# Side-chain replacements in an antibody Fv directed at a UPF0102 protein

The target was the UPF0102 protein GLUCOINTEAF2_0202038 from Komagataeibacter.

Target sequence: MTQQDARPAQTGRQRRGRRAFSDGMAAERLAIADLQARGWRVLLHRARTRWGEVDIVALRAGCLMFAEIKARPSLLAAGEAIRPSQVARIMNAAQFLCAANPDWAYDSIRFDVGAVLPGNVVEWIPDAFRQY

Starting Fv, with VH and VL each numbered sequentially: VH: EVQLQQSGAEIVRSGASVKLSCAASGFSLEDLFMHWVKQRPEQGLEWIGWIDPSNPLLAYAPKFQGKATMTADTSSNTAYLQLSRLTSEDTAVYFCNGERETDDGFIFDYWGQGTTLTVSS VL: DVLMTQTPLSLPVSLGDQASISCRSSQSVLGLDGNNYLEWYLQKPGQSPKLLIYKASNRFSGVPDRFSGSGSGTDFTLKISRVEAEDLGVYYCFQSMQLPFTFGGGTKLEIK

Computed backbone of the complex, before any changes:
Amino acid sequence: MTQQDARPAQTGRQRRGRRAFSDGMAAERLAIADLQARGWRVLLHRARTRWGEVDIVALRAGCLMFAEIKARPSLLAAGEAIRPSQVARIMNAAQFLCAANPDWAYDSIRFDVGAVLPGNVVEWIPDAFRQY
Amino acid sequence: EVQLQQSGAEIVRSGASVKLSCAASGFSLEDLFMHWVKQRPEQGLEWIGWIDPSNPLLAYAPKFQGKATMTADTSSNTAYLQLSRLTSEDTAVYFCNGERETDDGFIFDYWGQGTTLTVSS
Amino acid sequence: DVLMTQTPLSLPVSLGDQASISCRSSQSVLGLDGNNYLEWYLQKPGQSPKLLIYKASNRFSGVPDRFSGSGSGTDFTLKISRVEAEDLGVYYCFQSMQLPFTFGGGTKLEIK
């Protein structure tokens, strides 16, 4: 059919770009599966707001969690990636999302970081976003 | 050319429903938040609601809960506003407004031309 | 709801005058990120609103530098240093911080 029967191998730069994007989506899917296995109901994934995107919003036993997912080599590296400006933006976003979804029934709100580590291991930093 | 093109003027009887459209061209509807705004004759602007076409998240102003229904169809690149149980209070021009992400944050820079709705008795 | 109060409701001017329009919100529109989520629009007769100012003080692309926005929290001002004929119309402030988002009542800039 076509003249070309063999495709050129993707360049290292192309493969690295696709891997970075794919790792981000794959990391979020792993985190969602981990939360569901722990009894969380995932309400939103990649919820866009004027203050940025919230990776996961989930609810369990009256606790409403807003989570950012980071694919990092270690839990320490994931915690070190948290910046004060990100904290302010996620809190503005959470306020907006709660106002947009008044039917969400919760007693408390928590801001967590989900770290996706080598070997597809998911670990969590609870209450990782505190106002400075 | 980047634009939001709204459906034509409507004359509809009281008690009926109407569905207004806002079609994007020159960009993907998924790249913005869509807002709807009402303007009664010789009156100010009223915010109706907000919808994210890429992820079905939305919010309505309380005055429009139960009156307005926003939807988006990304395959046709078109957002919709349906108004139910029409009364004379619904006679207005309805605008769609795109809120677009830029380097300076989200900016409300795209407006449709407006659709005039007239509700007759 | 955040009530947005504009004053004056009508602002008669002569061309070349400075004009000043006030917008006050019943609650702060200052986000935790330090930005004021307040926009200014101009609507000319028969037209859609056009964005002038975003985040209280930033001029939108193509807006002349005679327009300036200022203020923080609950008190905001739009100034036009030298009014031109194309500036006539109704000016609205709009808060986009707290749902539901709300417009001010408008200020009509018109010739004396």
């Amino acid at each position: 059919m076509t003249q070309q029967d063999a495709r050129p191998a993707q360049t290292g730069r192309q493969r690295r770009g696709r891997r970075a994007f794919s790792d981000g989506m794959a990391a979020e899917r792993l985190a969602i599966a981990d939360l569901q296995a722990r009894g969380w109901r995932v309400l939103l994934h990649r919820a866009r707001t004027r203050w940025g995107e919230v990776d996961i919003v989930a609810l369990r036993a009256g606790c409403l969690m807003f989570a950012e997912i980071k694919a990092r080599p270690s839990l320490l590296a994931a915690g070190e990636a948290i910046r004060p400006s990100q904290v302010a933006r996620i809190m503005n976003a959470a306020q907006f999302l709660c106002a947009a979804n008044p039917d969400w029934a919760y007693d408390s709100i928590r801001f967590d970081v989900g770290a996706v580590l080598p070997g597809n291991v998911v670990e969590w930093i609870p209450d990782a976003f505190r106002q400075y | 050319e980047v634009q939001l093109q709204q459906s034509g003027a409507e004359i509809v009887r009281s008690g009926a429903s109407v569905k207004l459209s806002c079609a994007a061209s020159g960009f993907s509807l998924e790249d913005l938040f869509m807002h709807w705004v009402k303007q009664r004759p010789e009156q100010g602007l009223e915010w109706i609601g907000w919808i994210d076409p890429s992820n079905p998240l939305l919010a309505y102003a309380p005055k429009f809960q139960g009156k307005a229904t926003m939807t988006a169809d990304t395959s046709s690149n078109t957002a919709y506003l349906q108004l139910s149980r029409l009364t004379s209070e619904d006679t207005a021009v309805y605008f769609c407004n795109g809120e677009r992400e830029t380097d300076d944050g989200f900016i409300f820079d795209y407006w449709g031309q407006g659709t005039t709705l007239t509700v007759s008795s | 709801d955040v009530l947005m109060t504009q004053t004056p409701l009508s602002l008669p001017v002569s061309l070349g005058d400075q004009a000043s329009i006030s917008c006050r919100s019943s609650q702060s529109v200052l986000g935790l990120d330090g930005n004021n989520y307040l926009e200014w629009y101009l609507q000319k007769p028969g037209q859609s609103p056009k964005l002038l100012i975003y985040k209280a003080s930033n001029r939108f692309s193509g807006v002349p530098d005679r327009f300036s926005g200022s203020g923080s929290g609950t008190d905001f001002t739009l100034k036009i240093s030298r009014v031109e004929a194309e500036d006539l119309g109704v000016y609205y402030c709009f808060q986009s911080m707290q749902l539901p988002f709300t417009f001010g009542g408008g200020t009509k800039l018109e010739i004396k």

Binding was never measured; all structures and outcomes described here were computed.

## 1. VH Ser54Val

The first variant replaced VH Ser54, a CDR-H2 residue that hydrogen-bonded to target Arg48, with valine. Edited in this way, the Fv was predicted to bind the target more strongly, and the variant became the template.

Val54 rested against Arg48 in a shifted binding pose. VH Asp52 also gained packing with that arginine, while VL Leu32 lost contact with target Ala88. Arginine has a hydrocarbon stem below its charged tip. With Asp52 already pairing with the charge, a nonpolar neighbor probably served better than another polar one.

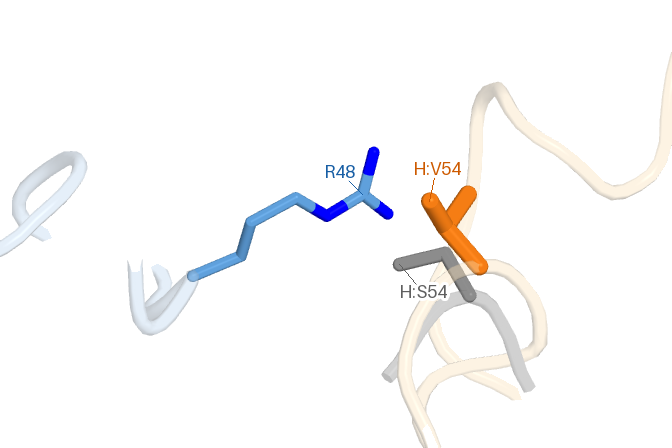
VH Ser54Val beside target Arg48, with the old side chain in gray, the new one in orange and the target residue in blue. The close-ups each come from a single predicted structure, whose polar contacts are dashed; the text goes by what most predictions agree on, which may be fewer bonds.

## 2. VL Phe101Asp

VL Phe101 in CDR-L3 lay against target Arg50 and Phe96. Introducing aspartate here greatly loosened the predicted grip on the target, and the template was retained.

Asp101 formed a salt bridge with Arg50, but the ring's packing was gone, as was the hydrogen bond from VL Asp33 to target Trp51. Arg50 already had an acidic partner in VH Glu99, so a further charge was probably poor compensation for an aromatic ring that joined separate parts of the target.

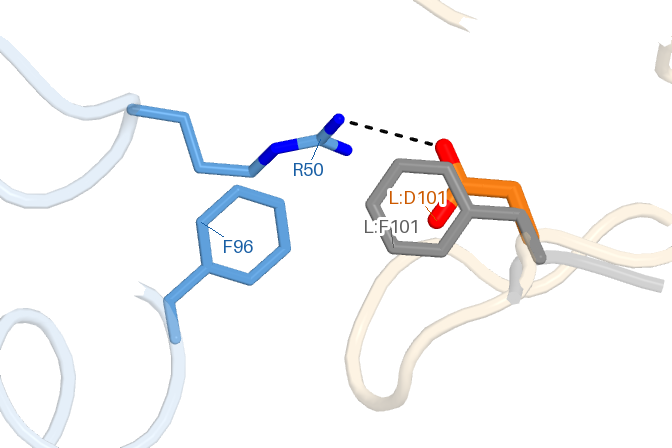
VL Phe101Asp with target Arg50 and Phe96.

## 3. VH Asn55Lys

VH Asn55 in CDR-H2, which hydrogen-bonded to the backbone of target Arg46, was changed to lysine. Predicted binding held about steady, and the replacement was not adopted.

The Fv settled differently, with Lys55 lying along Arg46 in place of the hydrogen bond. The two kinds of contact appeared roughly interchangeable here.

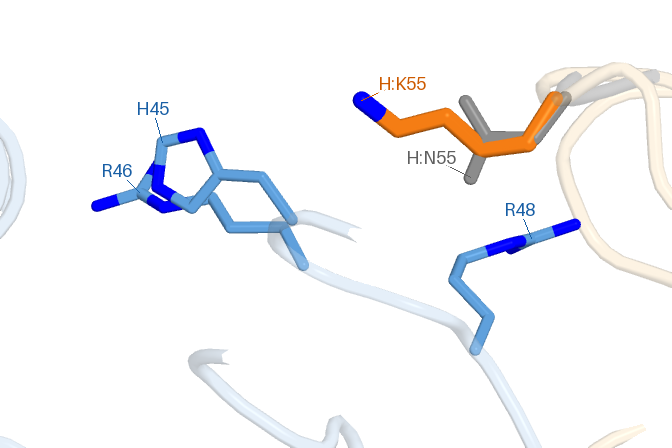
VH Asn55Lys with target His45, Arg46 and Arg48.

## 4. VL Asp33Ser

VL Asp33 in CDR-L1 made a hydrogen bond with target Trp51. With serine in its place, the Fv was expected to bind far less strongly, so aspartate was kept.

The variant could not be placed reliably on the target, leaving no new contacts to interpret. Serine is shorter and uncharged, and may have lacked the reach or charge needed to engage polar groups on this surface.

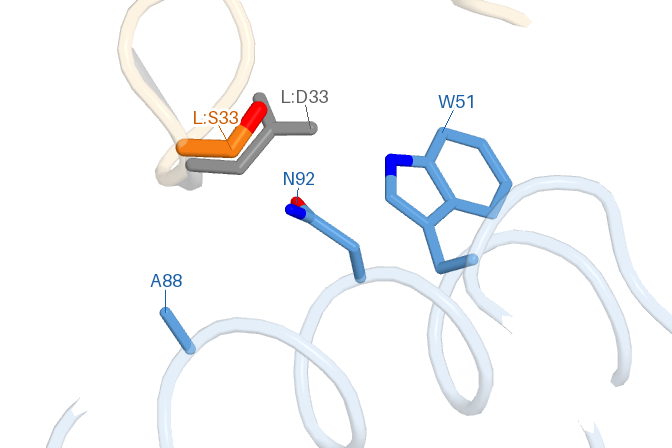
VL Asp33Ser with target Trp51, Ala88 and Asn92.

## 5. VH Asp52Asn

VH Asp52 in CDR-H2 both packed against target Arg48 and formed a salt bridge with it. Substituting asparagine sharply weakened the template's modelled hold on the target, and the variant was dropped.

Asn52 only grazed Arg48, and the Fv moved. The backbone hydrogen bond from VH Glu30 to Arg48 disappeared, along with the Val54 packing. Because asparagine is nearly the same size as aspartate, the negative charge was the likely requirement, holding the arginine where neighboring residues could reach it.

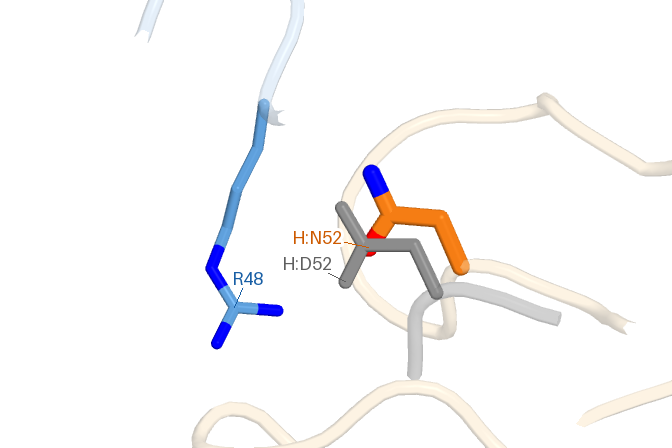
VH Asp52Asn with target Arg48.

## 6. VL Ser96Phe

VL Ser96 in CDR-L3, whose backbone hydrogen-bonded to target Arg50, was replaced by phenylalanine. Computed binding worsened severely, and the template stood.

No dependable arrangement of the complex emerged. Although a backbone bond needs no particular side chain, it does need close approach, and the ring may have been too bulky to allow that.

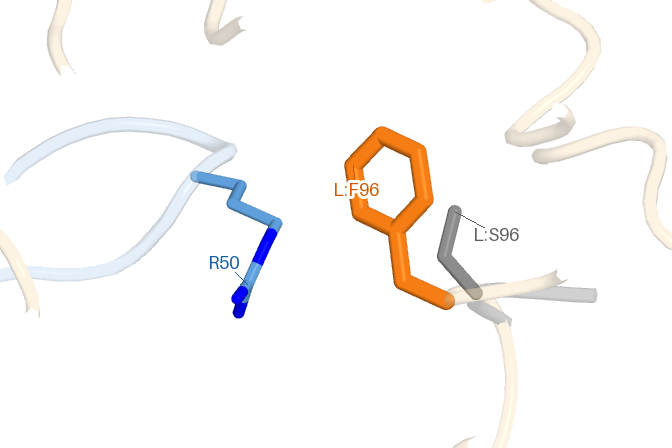
VL Ser96Phe with target Arg50.

## 7. VH Glu30Arg

VH Glu30 in CDR-H1 reached target Arg48 through a backbone hydrogen bond. When arginine reversed the charge at this position, the Fv was predicted to bind about as strongly as before. Glutamate remained in the template.

Arg30 preserved the backbone bond despite a change in pose. The main chain apparently supplied the useful interaction, leaving the side chain free to vary.

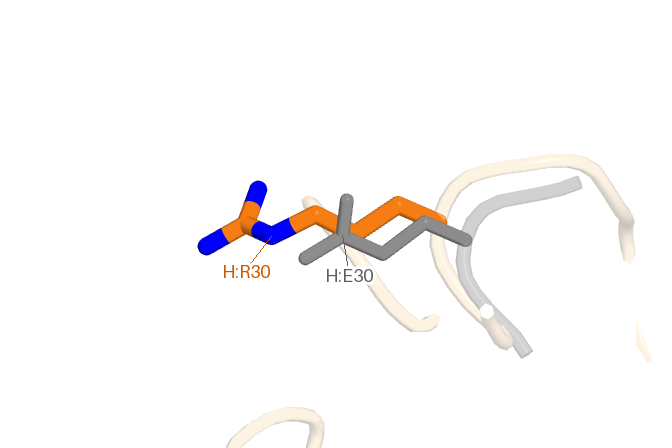
VH Glu30Arg, with no target residue near enough to be drawn.

## 8. VL Leu32Ser

VL Leu32 in CDR-L1 sat against Met91 and Asn92 on a target helix, and its backbone hydrogen-bonded to Asn92. Placing serine here loosened the predicted grip, and the replacement was discarded.

Ser32 kept the backbone bond and added hydrogen bonds to Asn92 and the backbone of target Ala88, but gave up leucine's packing. Elsewhere, VH Leu57 gained contact with target Leu97, and VH Phe33 lost contact with target Arg50. The new polar bonds, which must compete with water, probably could not make up for the lost nonpolar cover of the helix.

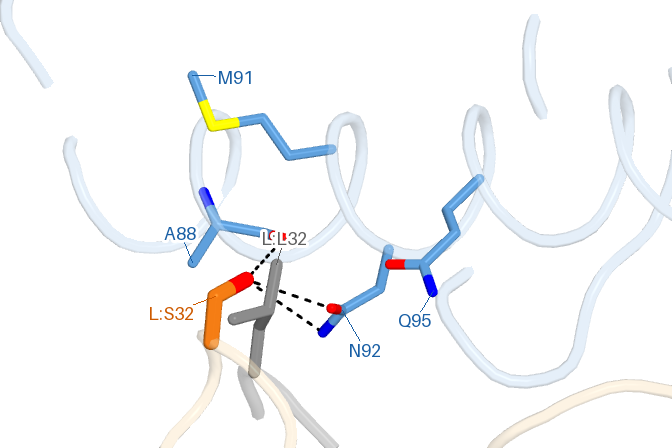
VL Leu32Ser with target Ala88, Met91, Asn92 and Gln95.

## 9. VL Ser96Trp

This variant returned to VL Ser96, with its backbone bond to target Arg50, and introduced tryptophan. Predicted binding deteriorated greatly, so serine stayed.

As with phenylalanine, the position of the Fv on the target was uncertain. The matching results suggested too little room for an aromatic ring beside Arg50, although loss of the serine hydroxyl could also have contributed.

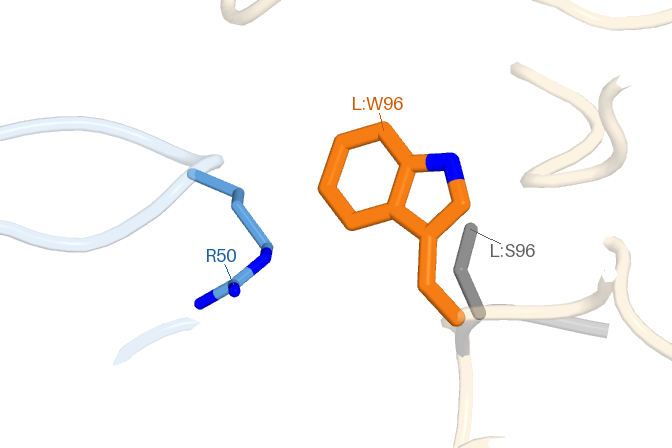
VL Ser96Trp with target Arg50.

## 10. VH Ala59Val

VH Ala59 in CDR-H2 touched Ala100 on the target helix. Carrying valine instead, the Fv was expected to bind about equally well, and the template was left as it was.

Val59 met the same alanine in an adjusted pose. The extra methyl groups found no new partner, which may explain why they were tolerated without benefit.

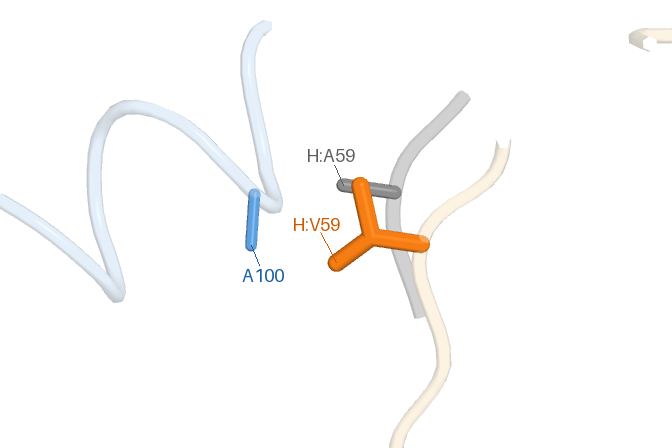
VH Ala59Val with target Ala100.

## 11. VH Glu101Tyr

VH Glu101 in CDR-H3 made only marginal contact with target Gly12. Grafting tyrosine onto the template at this position weakened its computed hold, and the variant was set aside.

Tyr101 gained packing against target Arg50, so the contacts alone did not explain the decline. One possibility was that glutamate had provided longer-range attraction to this arginine-rich part of the target.

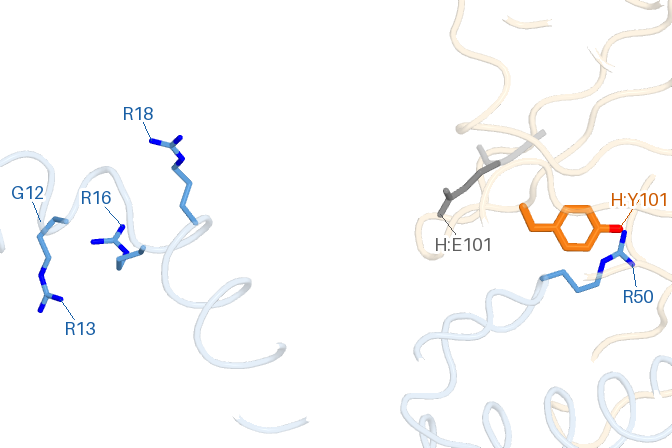
VH Glu101Tyr with target Gly12, Arg13, Arg16, Arg18 and Arg50.

## 12. VL Leu32Phe

VL Leu32, which packed against target Met91 and Asn92 and bonded to the latter through its backbone, was changed to phenylalanine. Predicted binding improved, and this variant, which also carried VH Val54, became the template.

Phe32 preserved those interactions and extended to target Ala88. As the Fv repositioned, VL Asp33 moved its hydrogen bond from target Trp51 to Asn92, and VL Tyr37 lost its packing with target Arg50. The order of serine, leucine and phenylalanine suggested that broader nonpolar coverage of the helix was favored. The Asp33 bond to Trp51 was evidently not essential in itself.

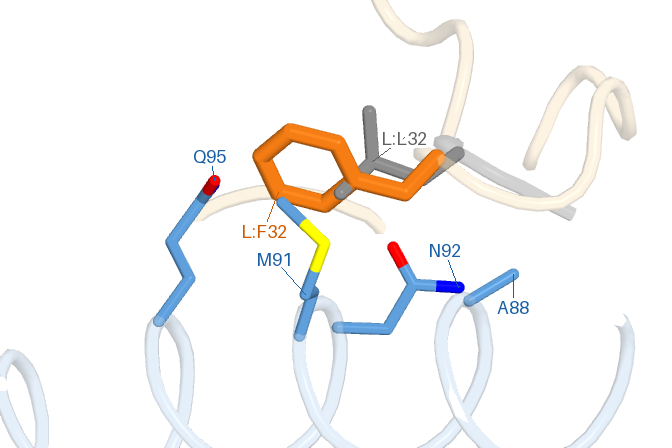
VL Leu32Phe with target Ala88, Met91, Asn92 and Gln95.

## 13. VH Phe106Tyr

VH Phe106 in CDR-H3 lay against target Arg50. With tyrosine substituted, the Fv was predicted to bind with much the same strength, and phenylalanine was retained.

Tyr106 packed against Arg50 in the same way. The ring common to both residues probably did the work, since the hydroxyl gained no hydrogen bond to the target.

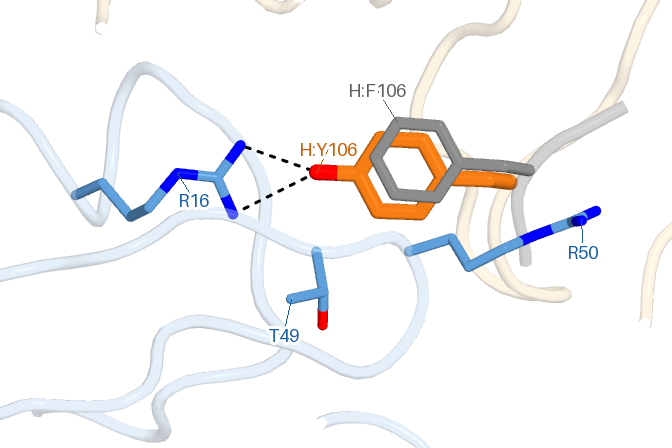
VH Phe106Tyr with target Arg16, Thr49 and Arg50.

## 14. VH Ile107Val

VH Ile107 in CDR-H3 had no persistent contact with the target. Shortening it to valine left the modelled grip essentially unchanged, and the replacement was not carried forward.

Val107 likewise made no lasting contact, so this conservative change probably had little influence on the interface.

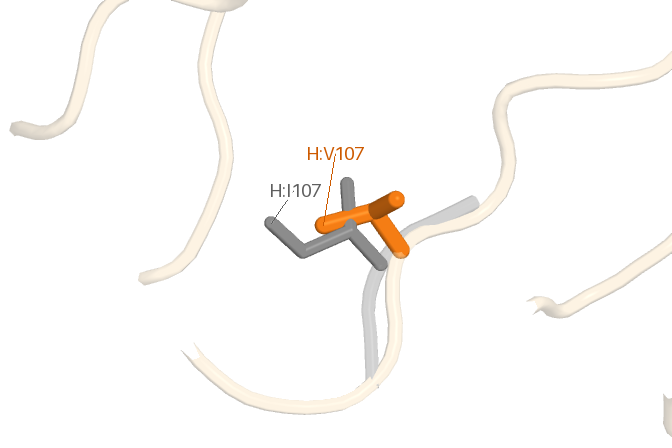
VH Ile107Val, with no target residue within drawing range.

## Final design and the preferences of the target

The best design was variant 12, combining VH Ser54Val and VL Leu32Phe. It was predicted to bind more strongly than the starting Fv, and its interface was modelled with confidence.

Final sequence: VH: EVQLQQSGAEIVRSGASVKLSCAASGFSLEDLFMHWVKQRPEQGLEWIGWIDPVNPLLAYAPKFQGKATMTADTSSNTAYLQLSRLTSEDTAVYFCNGERETDDGFIFDYWGQGTTLTVSS VL: DVLMTQTPLSLPVSLGDQASISCRSSQSVLGFDGNNYLEWYLQKPGQSPKLLIYKASNRFSGVPDRFSGSGSGTDFTLKISRVEAEDLGVYYCFQSMQLPFTFGGGTKLEIK

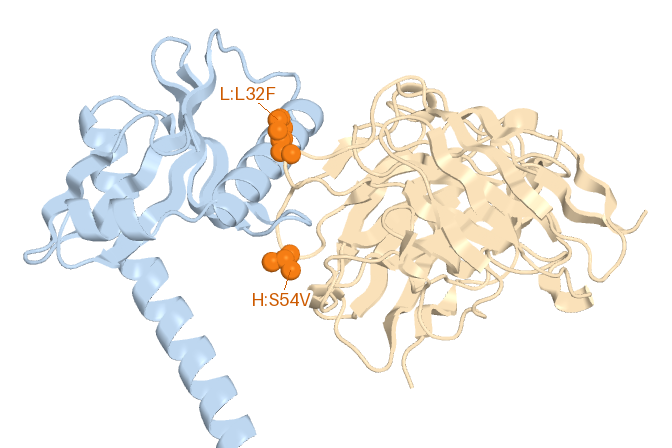
The whole final complex, with the target in pale blue, the Fv in pale orange and the side chains that differ from the start as orange spheres.

The predictions favored giving the target's central arginines both an acidic partner and nonpolar cover. At target Arg48, this meant a negative charge at VH 52 and valine rather than serine at VH 54. Target Arg50 paired with VH Glu99 and was surrounded by the rings of VH Phe33, Phe106 and Phe108 and VL Phe101. It also hydrogen-bonded to VL Ser96, where the small serine was preferred to aromatic residues. The neighboring target Trp51 was held by VL Tyr37 and Met97, which were not varied.

Along the target helix, the predictions favored a large hydrophobic side chain at VL 32, covering Ala88, Met91 and Asn92, with aspartate beside it at VL 33. VH Trp50 and VL Leu99 and Phe101 provided further nonpolar contact around target Phe96. VH 30, 55, 59, 106 and 107 each tolerated the replacement tried, without gain.

The changes to avoid, according to the predictions, were removing the acidic side chains at VH 52, VH 101 or VL 33, placing a bulky ring at VL 96, and trading hydrophobic packing at VL 32 or VL 101 for hydrogen bonds or a salt bridge.